Side-chain changes in a minibinder against an actinomycete HIT domain-containing protein

The surface in question, on a HIT domain-containing protein from Actinomycetes, is a patch of beta strand bordered by helices and loops. The binder that covers it is a helical minibinder of 66 residues.

Target sequence: MDCPFCLPAVASLIVLENDSCYAIWTEEVPVGSAMVLPRAHRRTVFELTQAEWAATRDLLTELRAMIGRAHRPDGWNVGWNVDPVGGQSVLHAHCHLVPRYREEPLAGRGIRAWLKDPGNRPPQHAPVRTPSWRPAVDGAPVPAGSE

Starting binder sequence: MQNEEEQIRIYQITLSDIAADPGLAGSLRAEARRILEMIEAGDPHDDIRQAYRQLVLAKRAFLASQ

Folding the sequences together gives this model.
């Protein structure tokens, strides 16, 4: 498998690990950002086993303590991107742990802040994705597949 | 300035704690001091990270055996 987050490719990046997971630093800002990943090649967070999920939480807790002692962030983001549309560029599940600082330019903006940008609004007339059939409201049902 | 300086600070704090902990094996404390010397000498960051990872694994194994 040619996954950059699988062993042996990832081995030189690992800073911490436990039974089922390992952690690597990321080169993103803010300072001290990291990722936690399962050893097994799971494509998304929804494929983690219960043991892998528990190991992820444990390693996130350890990383948070380490980063917190060194840099004393004022807050955190923890999250997963799932599938390319959700921003996942490598299909090996990875949880971001991102320290946040009061003095950073975007302090107070959460992980959905860029999604709230007016440029991300759907077109006024774009159809809403709905089932091809839906119950009638004041009339006959909307036919499936109507063009 | 790079993320490497910030990572080094995290390592230094953890390594200093290990080096000073009388509850840990002497070999673990000595290895922590050796890695601190690597940092002071300006050794390559990748070498420091690899040594740090191995020390943390060894510390975890030691604690589990207590």
């Amino acid at each position: 498998m040619d996954c950059p987050f699988c062993l042996p490719a990832v081995a030189s990046l690992i800073v911490l690990e436990n039974d089922s997971c390992y952690a690597i630093w990321t080169e993103e800002v803010p300072v001290g950002s990291a990722m936690v990943l399962p050893r097994a090649h799971r494509r998304t967070v929804f494929e983690l086993t219960q043991a892998e999920w528990a190991a992820t939480r444990d390693l996130l807790t350890e990383l948070r303590a380490m980063i917190g002692r060194a840099h004393r962030p004022d807050g955190w983001n923890v999250g997963w991107n799932v599938d390319p549309v959700g921003g996942q560029s490598v299909l090996h599940a990875h949880c971001h742990l991102v320290p946040r600082y009061r003095e950073e330019p975007l302090a107070g903006r959460g992980i959905r802040a860029w999604l709230k940008d007016p440029g991300n609004r759907p077109p006024q007339h774009a159809p809403v994705r709905t089932p091809s059939w839906r119950p009638a409201v004041d009339g006959a049902p909307v036919p499936a597949g109507s063009e | 300035m790079q993320n490497e300086e910030e990572q080094i600070r995290i390592y230094q704090i953890t390594l200093s704690d290990i080096a000073a902990d009388p509850g840990l094996a002497g070999s673990l404390r000595a290895e922590a001091r050796r890695i601190l010397e690597m940092i002071e000498a300006g050794d390559p960051h990748d070498d420091i990270r690899q040594a740090y990872r191995q020390l943390v694994l060894a510390k975890r194994a030691f604690l589990a055996s207590q």

All structures and binding effects here are a model's predictions, presumably reasonable but never measured. Each variant is built on the best design so far, called the reference, and compared with it. The starting design, which cannot be placed on the target with confidence, is the first reference.

1. The variant p.Ile10Lys + p.Arg53Lys ranks lower than the reference. It puts a charge in place of a hydrophobic side chain on binder helix 1 and swaps one positive group for another on helix 3. Neither design has a reliable placement, so contacts cannot explain the result, and both changes are dropped.

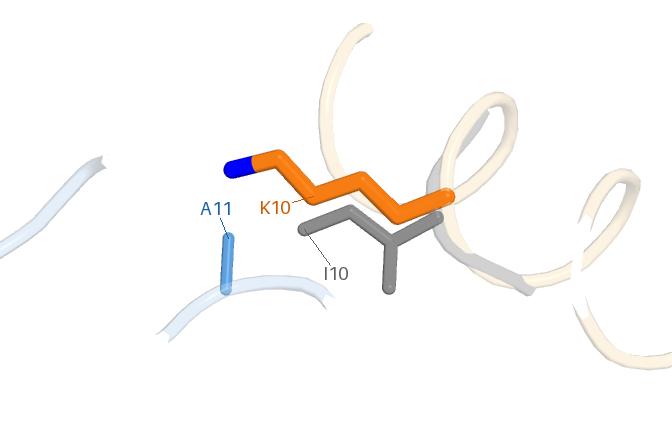
The p.Ile10Lys change with the old binder laid onto the new pose, showing the old side chain in gray, the new one in orange and target Ala11 in blue. In every panel, a dashed line is a polar contact in that particular model; the discussion ignores those that don't recur across predictions.

2. With p.Gln7Ser + p.Leu57Met, the design is predicted to bind worse. A polar side chain on helix 1 gets shorter, and a branched hydrophobic one on helix 3 becomes more flexible. The binder's position is still uncertain, and the two effects cannot be separated.

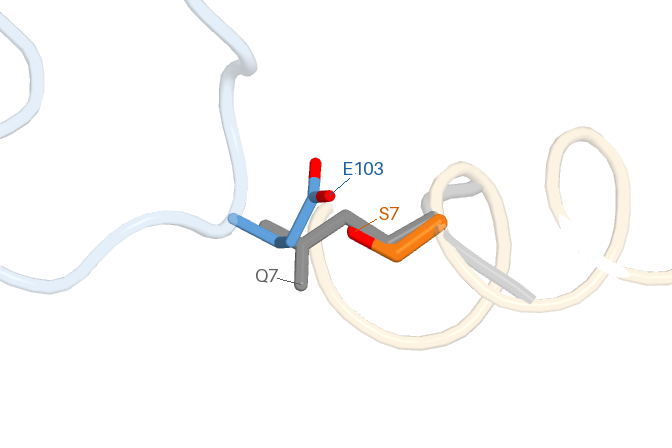
The p.Gln7Ser change and target Glu103, with the old binder laid onto the new pose.

3. On its own, p.Arg53Gln ranks lower. Glutamine keeps this helix 3 position polar but gives up arginine's charge and some of its reach. Either property might matter, though there is no dependable interface in which to check.

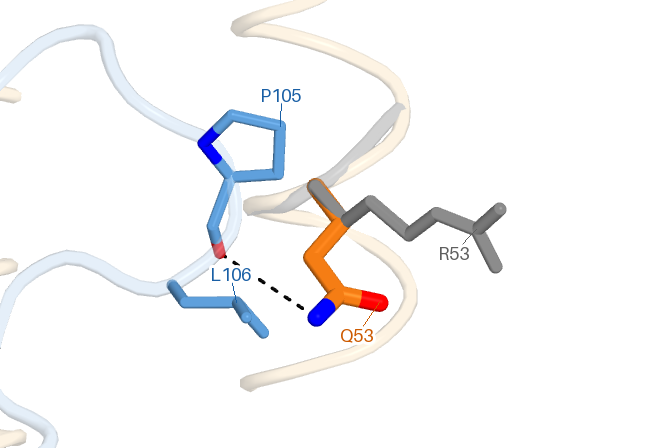
The p.Arg53Gln change with target Pro105 and Leu106, the old binder overlaid on the new pose.

4. Combining p.Gln7Trp + p.Arg9Ile gives worse predicted binding. Both changes make helix 1 more hydrophobic, one with a large ring and the other with a branched chain. The added nonpolar surface does not settle the binder on a site, and the starting design remains the reference.

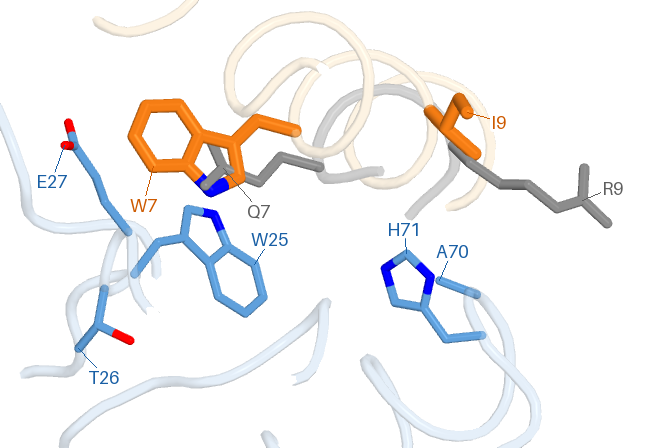
The p.Gln7Trp + p.Arg9Ile changes with target Trp25, Thr26, Glu27, Ala70 and His71.

5. The single change p.Glu6Ser ranks higher and is carried forward. The binder now has a well-defined position, in which Ser6 on helix 1 rests against target Val31 and hydrogen bonds through its backbone to target His71. A plausible reading is that the helix comes close to the target here, leaving room for a small neutral residue where a long, charged glutamate is awkward.

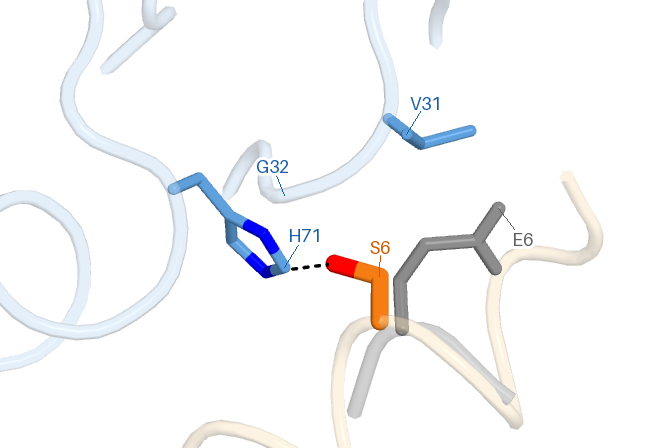
The p.Glu6Ser change with target Val31, Gly32 and His71.

6. The pair p.Arg49Ser + p.Tyr52Met ranks far lower. On helix 3 of the reference, Arg49 hydrogen bonds to the backbone of target Ser12 and lies against target Leu13 and Val15, while binder Tyr52 covers target Val15 and Met66. The variant can no longer be placed reliably. Serine lacks the reach and methionine lacks the flat ring, so either loss, or both, could be responsible.

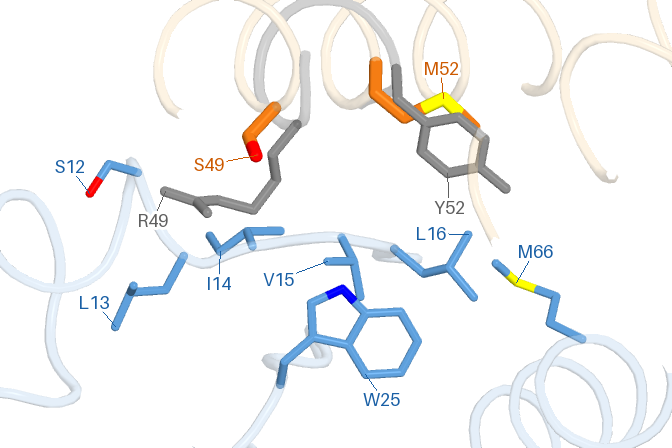
The p.Arg49Ser + p.Tyr52Met changes with target Ser12 through Leu16, Trp25 and Met66.

7. With p.Tyr52Phe, the design is predicted to bind far better and becomes the reference. Binder Phe52 meets the same target residues, Val15 and Met66, having shed only a hydroxyl. Nearby, binder Arg49 gains contact with target Ile14, and binder Arg53 with target Val15. Burying a hydroxyl without a hydrogen-bond partner is costly, so the plain ring probably suits this hydrophobic spot and lets helix 3 sit more snugly.

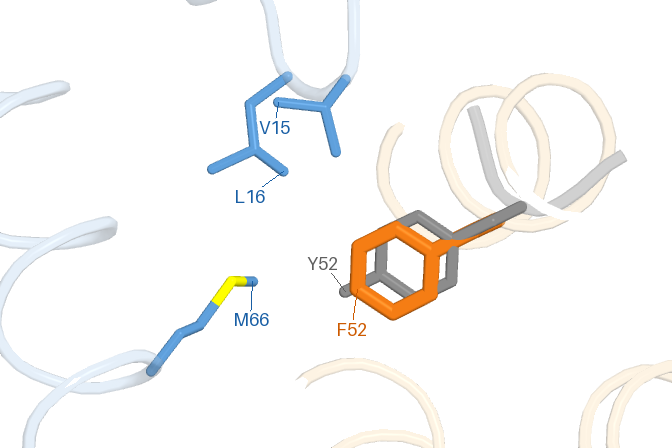
The p.Tyr52Phe change with target Val15, Leu16 and Met66.

8. The variant p.Arg49Pro ranks far lower. Binder Arg49 runs along target Leu13, Ile14 and Val15 and bonds to the Ser12 backbone, whereas proline only grazes Ile14 and Val15. Binder Ile10 also loses target Ile67, and binder Arg53 its bond to the target Ala11 backbone, although binder Ser6 gains one to the target Gly32 backbone. Proline tends to distort helices, which may explain why the effects spread.

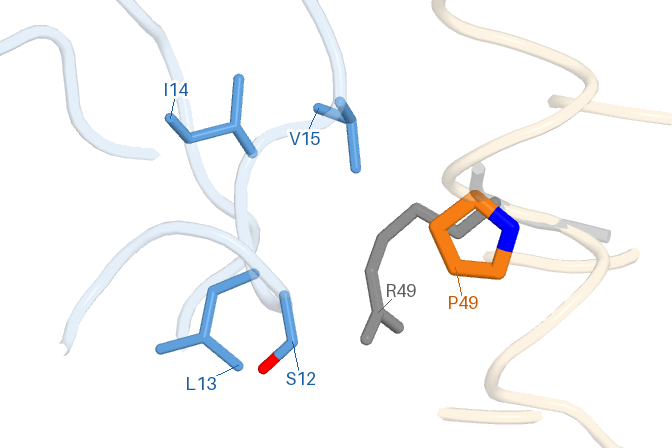
The p.Arg49Pro change with target Ser12, Leu13, Ile14 and Val15.

9. At the same position, p.Arg49Tyr is predicted to bind far worse, and the binder's placement becomes uncertain. Tyrosine is large and can donate a hydrogen bond, so those properties alone seem insufficient. Its rigid ring probably cannot follow arginine's path along target Leu13 to Val15 and still reach the Ser12 backbone. The reference keeps Arg49.

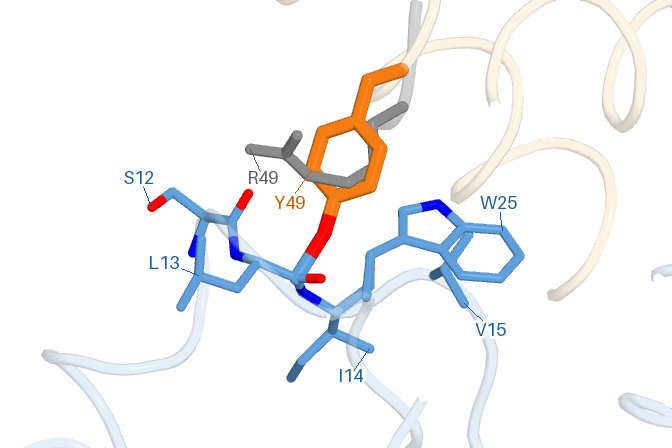
The p.Arg49Tyr change with target Ser12 through Val15 and Trp25.

10. Further along helix 3, p.Arg60Ile ranks far lower. Binder Arg60 forms a salt bridge with target Glu62 and a hydrogen bond to the backbone of target Glu17. An isoleucine side chain can make neither, and the variant has no trustworthy position on the target. This suggests that the arginine helps fasten this end of the helix.

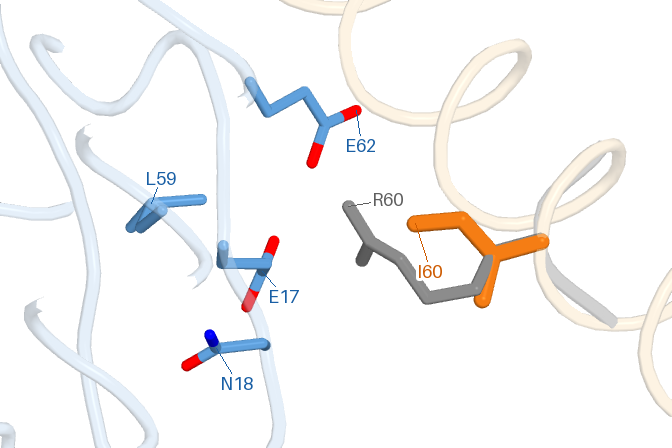
The p.Arg60Ile variant laid onto the earlier design's pose, with target Glu17, Asn18, Leu59 and Glu62.

11. Predicted binding is worse with p.Arg53Ala. Binder Arg53 pairs with target Glu17, hydrogen bonds to the target Ala11 backbone and leans on target Ile14 and Val15. Alanine retains only the Val15 contact. Binder Val56 picks up target Met66, but that apparently does not repay the lost interactions, and Arg53 stays.

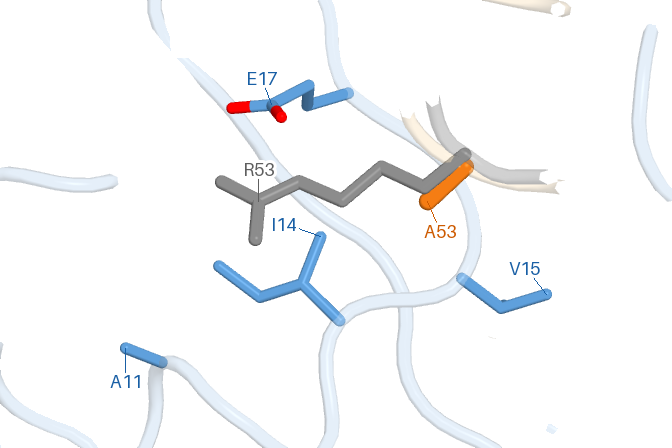
The p.Arg53Ala change with target Ala11, Ile14, Val15 and Glu17.

12. On helix 1, p.Arg9Asn + p.Ile10Trp ranks far lower. Binder Arg9 bonds to the backbone of target Ala70 and lies against His71, while binder Ile10 nestles among target Trp25, Met66, Ile67, Ala70 and His71. No convincing complex emerges for the variant. Tryptophan may overfill that pocket and asparagine may fall short of the backbone, but the variant isolates neither effect.

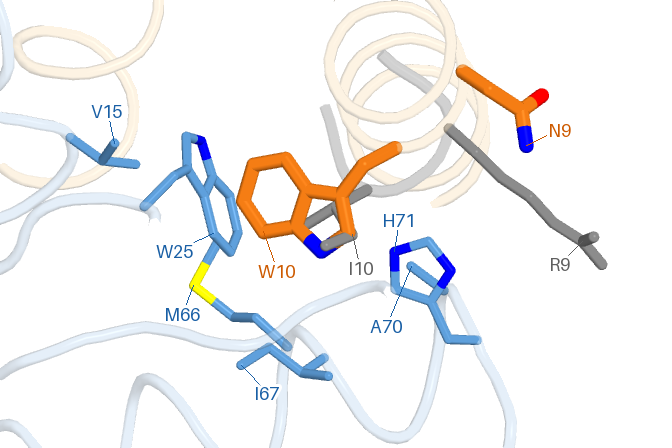
The p.Arg9Asn + p.Ile10Trp changes with target Val15, Trp25, Met66, Ile67, Ala70 and His71.

13. The variant p.Ile10Met + p.Tyr11Ile is predicted to bind far worse and also lacks a reliable placement. Binder Tyr11 ordinarily contacts target Val15 and Trp25 and hydrogen bonds to the latter, which isoleucine's side chain cannot do. Methionine keeps binder position 10 hydrophobic but offers the pocket a different, floppier shape. Either change could account for the drop, and neither is kept.

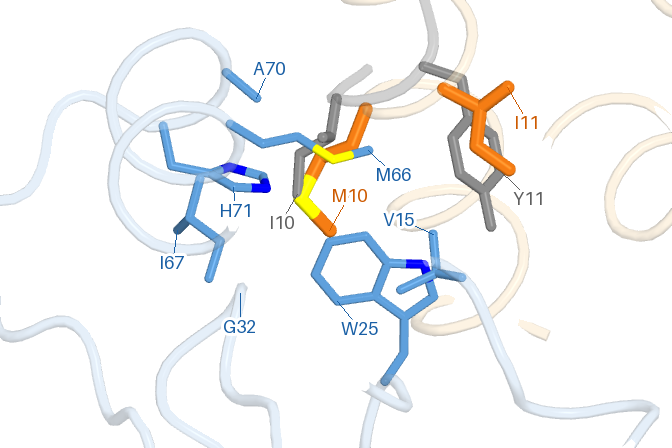
The p.Ile10Met + p.Tyr11Ile changes with target residues including Val15, Trp25, Met66 and Ile67.

14. Together, p.Gln2Thr + p.Ile13Val rank higher, and both enter the reference. In the binder's N-terminal loop, Gln2 has no lasting target contact, while Thr2 just brushes target Val31. On helix 1, Val13 touches target Arg69 and Ala70, as isoleucine does. Binder Ser6 gains a hydrogen bond to the target Gly32 backbone, and binder Asn3 loses one to the target Glu27 backbone. Helix 1 may be settling differently, but these shifts do not clearly explain the gain or single out either change.

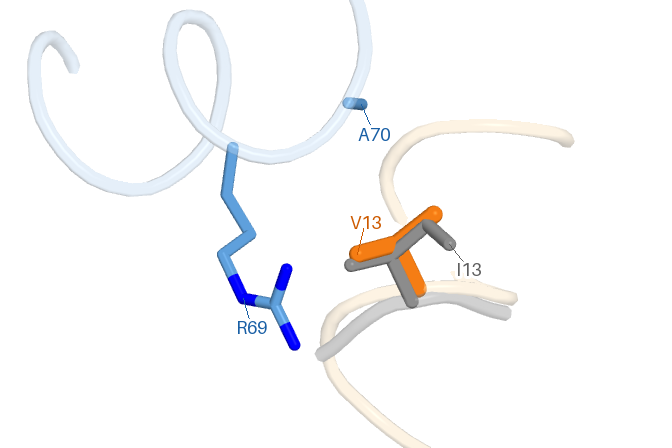
The p.Ile13Val change with target Arg69 and Ala70.

15. Against this reference, p.Arg60Leu ranks lower. Leucine only skims target Glu17, giving up both the bond to its backbone and the salt bridge to target Glu62. Far away, binder Asn3 loses a hydrogen bond to target Glu27. Since leucine is comfortable in helices, the missing polar contacts are a likelier cause than a destabilized helix.

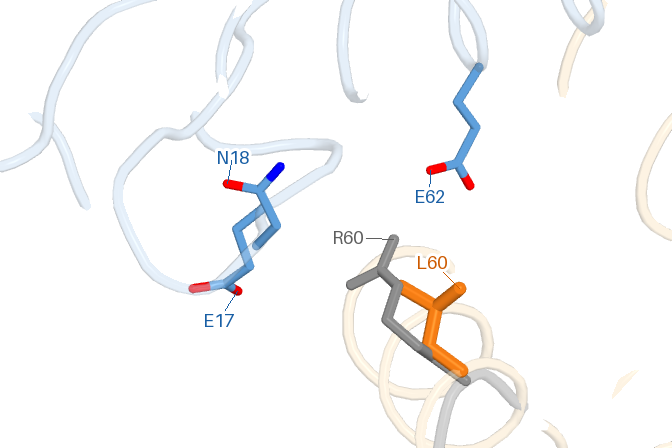
The p.Arg60Leu change with target Glu17, Asn18 and Glu62.

16. Repeated on the current reference, p.Arg60Ile is predicted to bind worse. Like leucine, isoleucine makes only glancing contact with target Glu17 and offers no charge to target Glu62. The penalty is smaller than in variant 10, so its size seems to depend on the rest of the binder, but both backgrounds favor arginine.

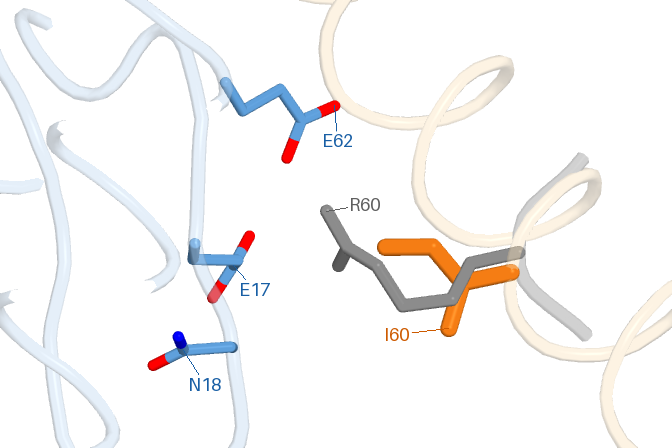
The p.Arg60Ile change with target Glu17, Asn18 and Glu62.

17. The helix 1 pair p.Gln7Arg + p.Thr14Val ranks lower. Binder Arg7 keeps glutamine's contact with target Trp25, adding a bond to the target Thr26 backbone and a salt bridge to target Glu27. Binder Val14 sits against target Met66, which threonine hardly reaches. Binder Asn3 trades packing against target Glu27 for a bond to its backbone, and binder Arg49 gains contacts with target Ser12 and Ile14. These contacts do not explain the outcome, and a busier interface need not be a better one. Both changes are dropped.

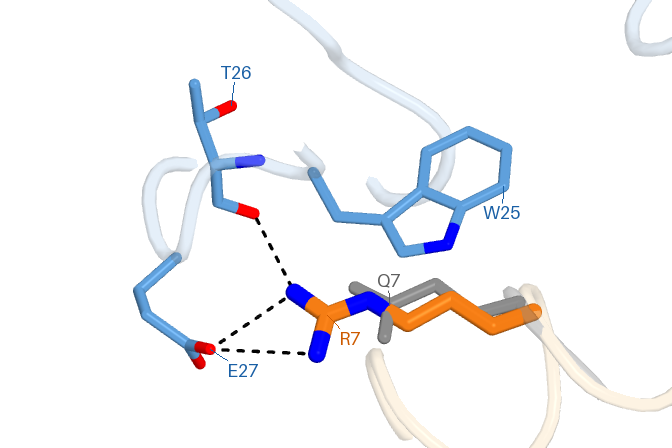
The p.Gln7Arg change with target Trp25, Thr26 and Glu27.

18. The charge reversal p.Arg53Asp ranks far lower. Aspartate contacts target Val15, Leu16 and Glu17 and bonds to the Glu17 backbone, but arginine's links to target Ala11 and Ile14 are gone. The salt bridge to target Glu17 gives way to two negative charges close together. Those losses and the repulsion probably outweigh new contacts from binder Arg49 to the target Ile14 backbone and from binder Phe52 to target Leu16.

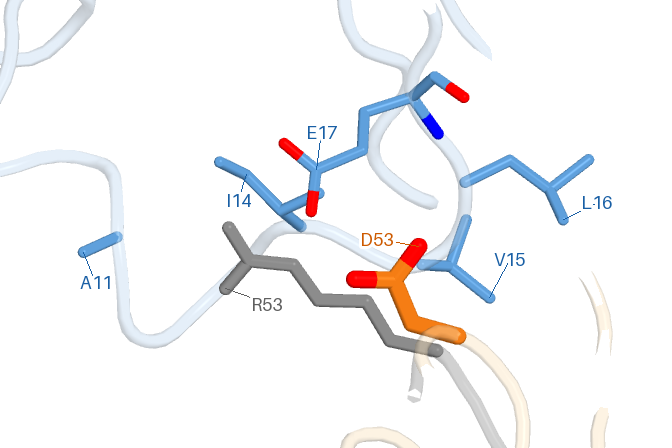
The p.Arg53Asp change with target Ala11 and Ile14 through Glu17.

19. With p.Arg53Ile, predicted binding is far worse. Isoleucine lies against target Val15, Leu16 and Glu17 without arginine's salt bridge or backbone bond. Binder Tyr11 and Phe52 both lose target Val15, although binder Arg9 and Arg49 gain contacts. A large penalty therefore needs no charge repulsion. Alanine costs less in variant 11, on an earlier reference, so the branched side chain may also disturb how the neighboring rings sit.

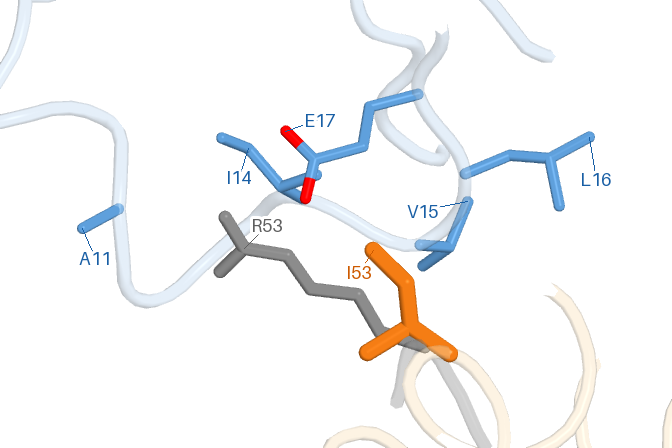
The p.Arg53Ile change with target Ala11 and Ile14 through Glu17.

The best design overall is variant 14, carrying p.Gln2Thr + p.Glu6Ser + p.Ile13Val + p.Tyr52Phe. It ranks far higher than the start, and its interface is predicted with confidence.

Final binder sequence: MTNEESQIRIYQVTLSDIAADPGLAGSLRAEARRILEMIEAGDPHDDIRQAFRQLVLAKRAFLASQ

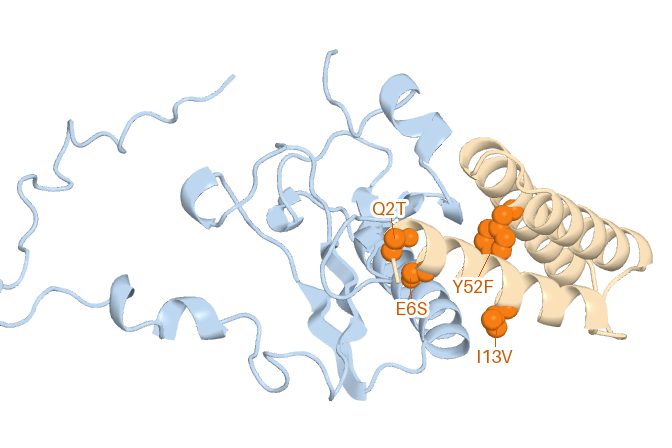
The whole final complex, with the target in pale blue, the binder in pale orange and the side chains that differ from the start as orange spheres.

Against this target, the predictions favor a closely fitted hydrophobic center supplied by helices 1 and 3. Binder Ile10 fills the pocket around target Trp25, Met66 and Ile67, binder Tyr11 meets target Val15 and Trp25, and binder Phe52 covers target Val15 and Met66. Single changes support a ring without a hydroxyl at binder position 52 and a small serine over glutamate at position 6. The case for binder Ile10 and Tyr11, like that for Gln7 and Arg9, rests on contacts and paired changes.

Around that center, the predictions favor arginine at binder positions 49, 53 and 60. Each reaches the target backbone, and the latter two pair with target Glu17 and Glu62, respectively. Binder Asn3, Val13, Asp17, Val56 and Leu57 complete the modelled interface, including a salt bridge from Asp17 to target Arg69, but none is tested alone.

The predictions disfavor trading those arginines for shorter, hydrophobic or aromatic residues, notably proline or tyrosine at binder position 49 and aspartate or isoleucine at 53. They lean toward a binder that keeps its center snug and largely nonpolar, with long, positive side chains reaching the target's acidic residues and exposed backbone.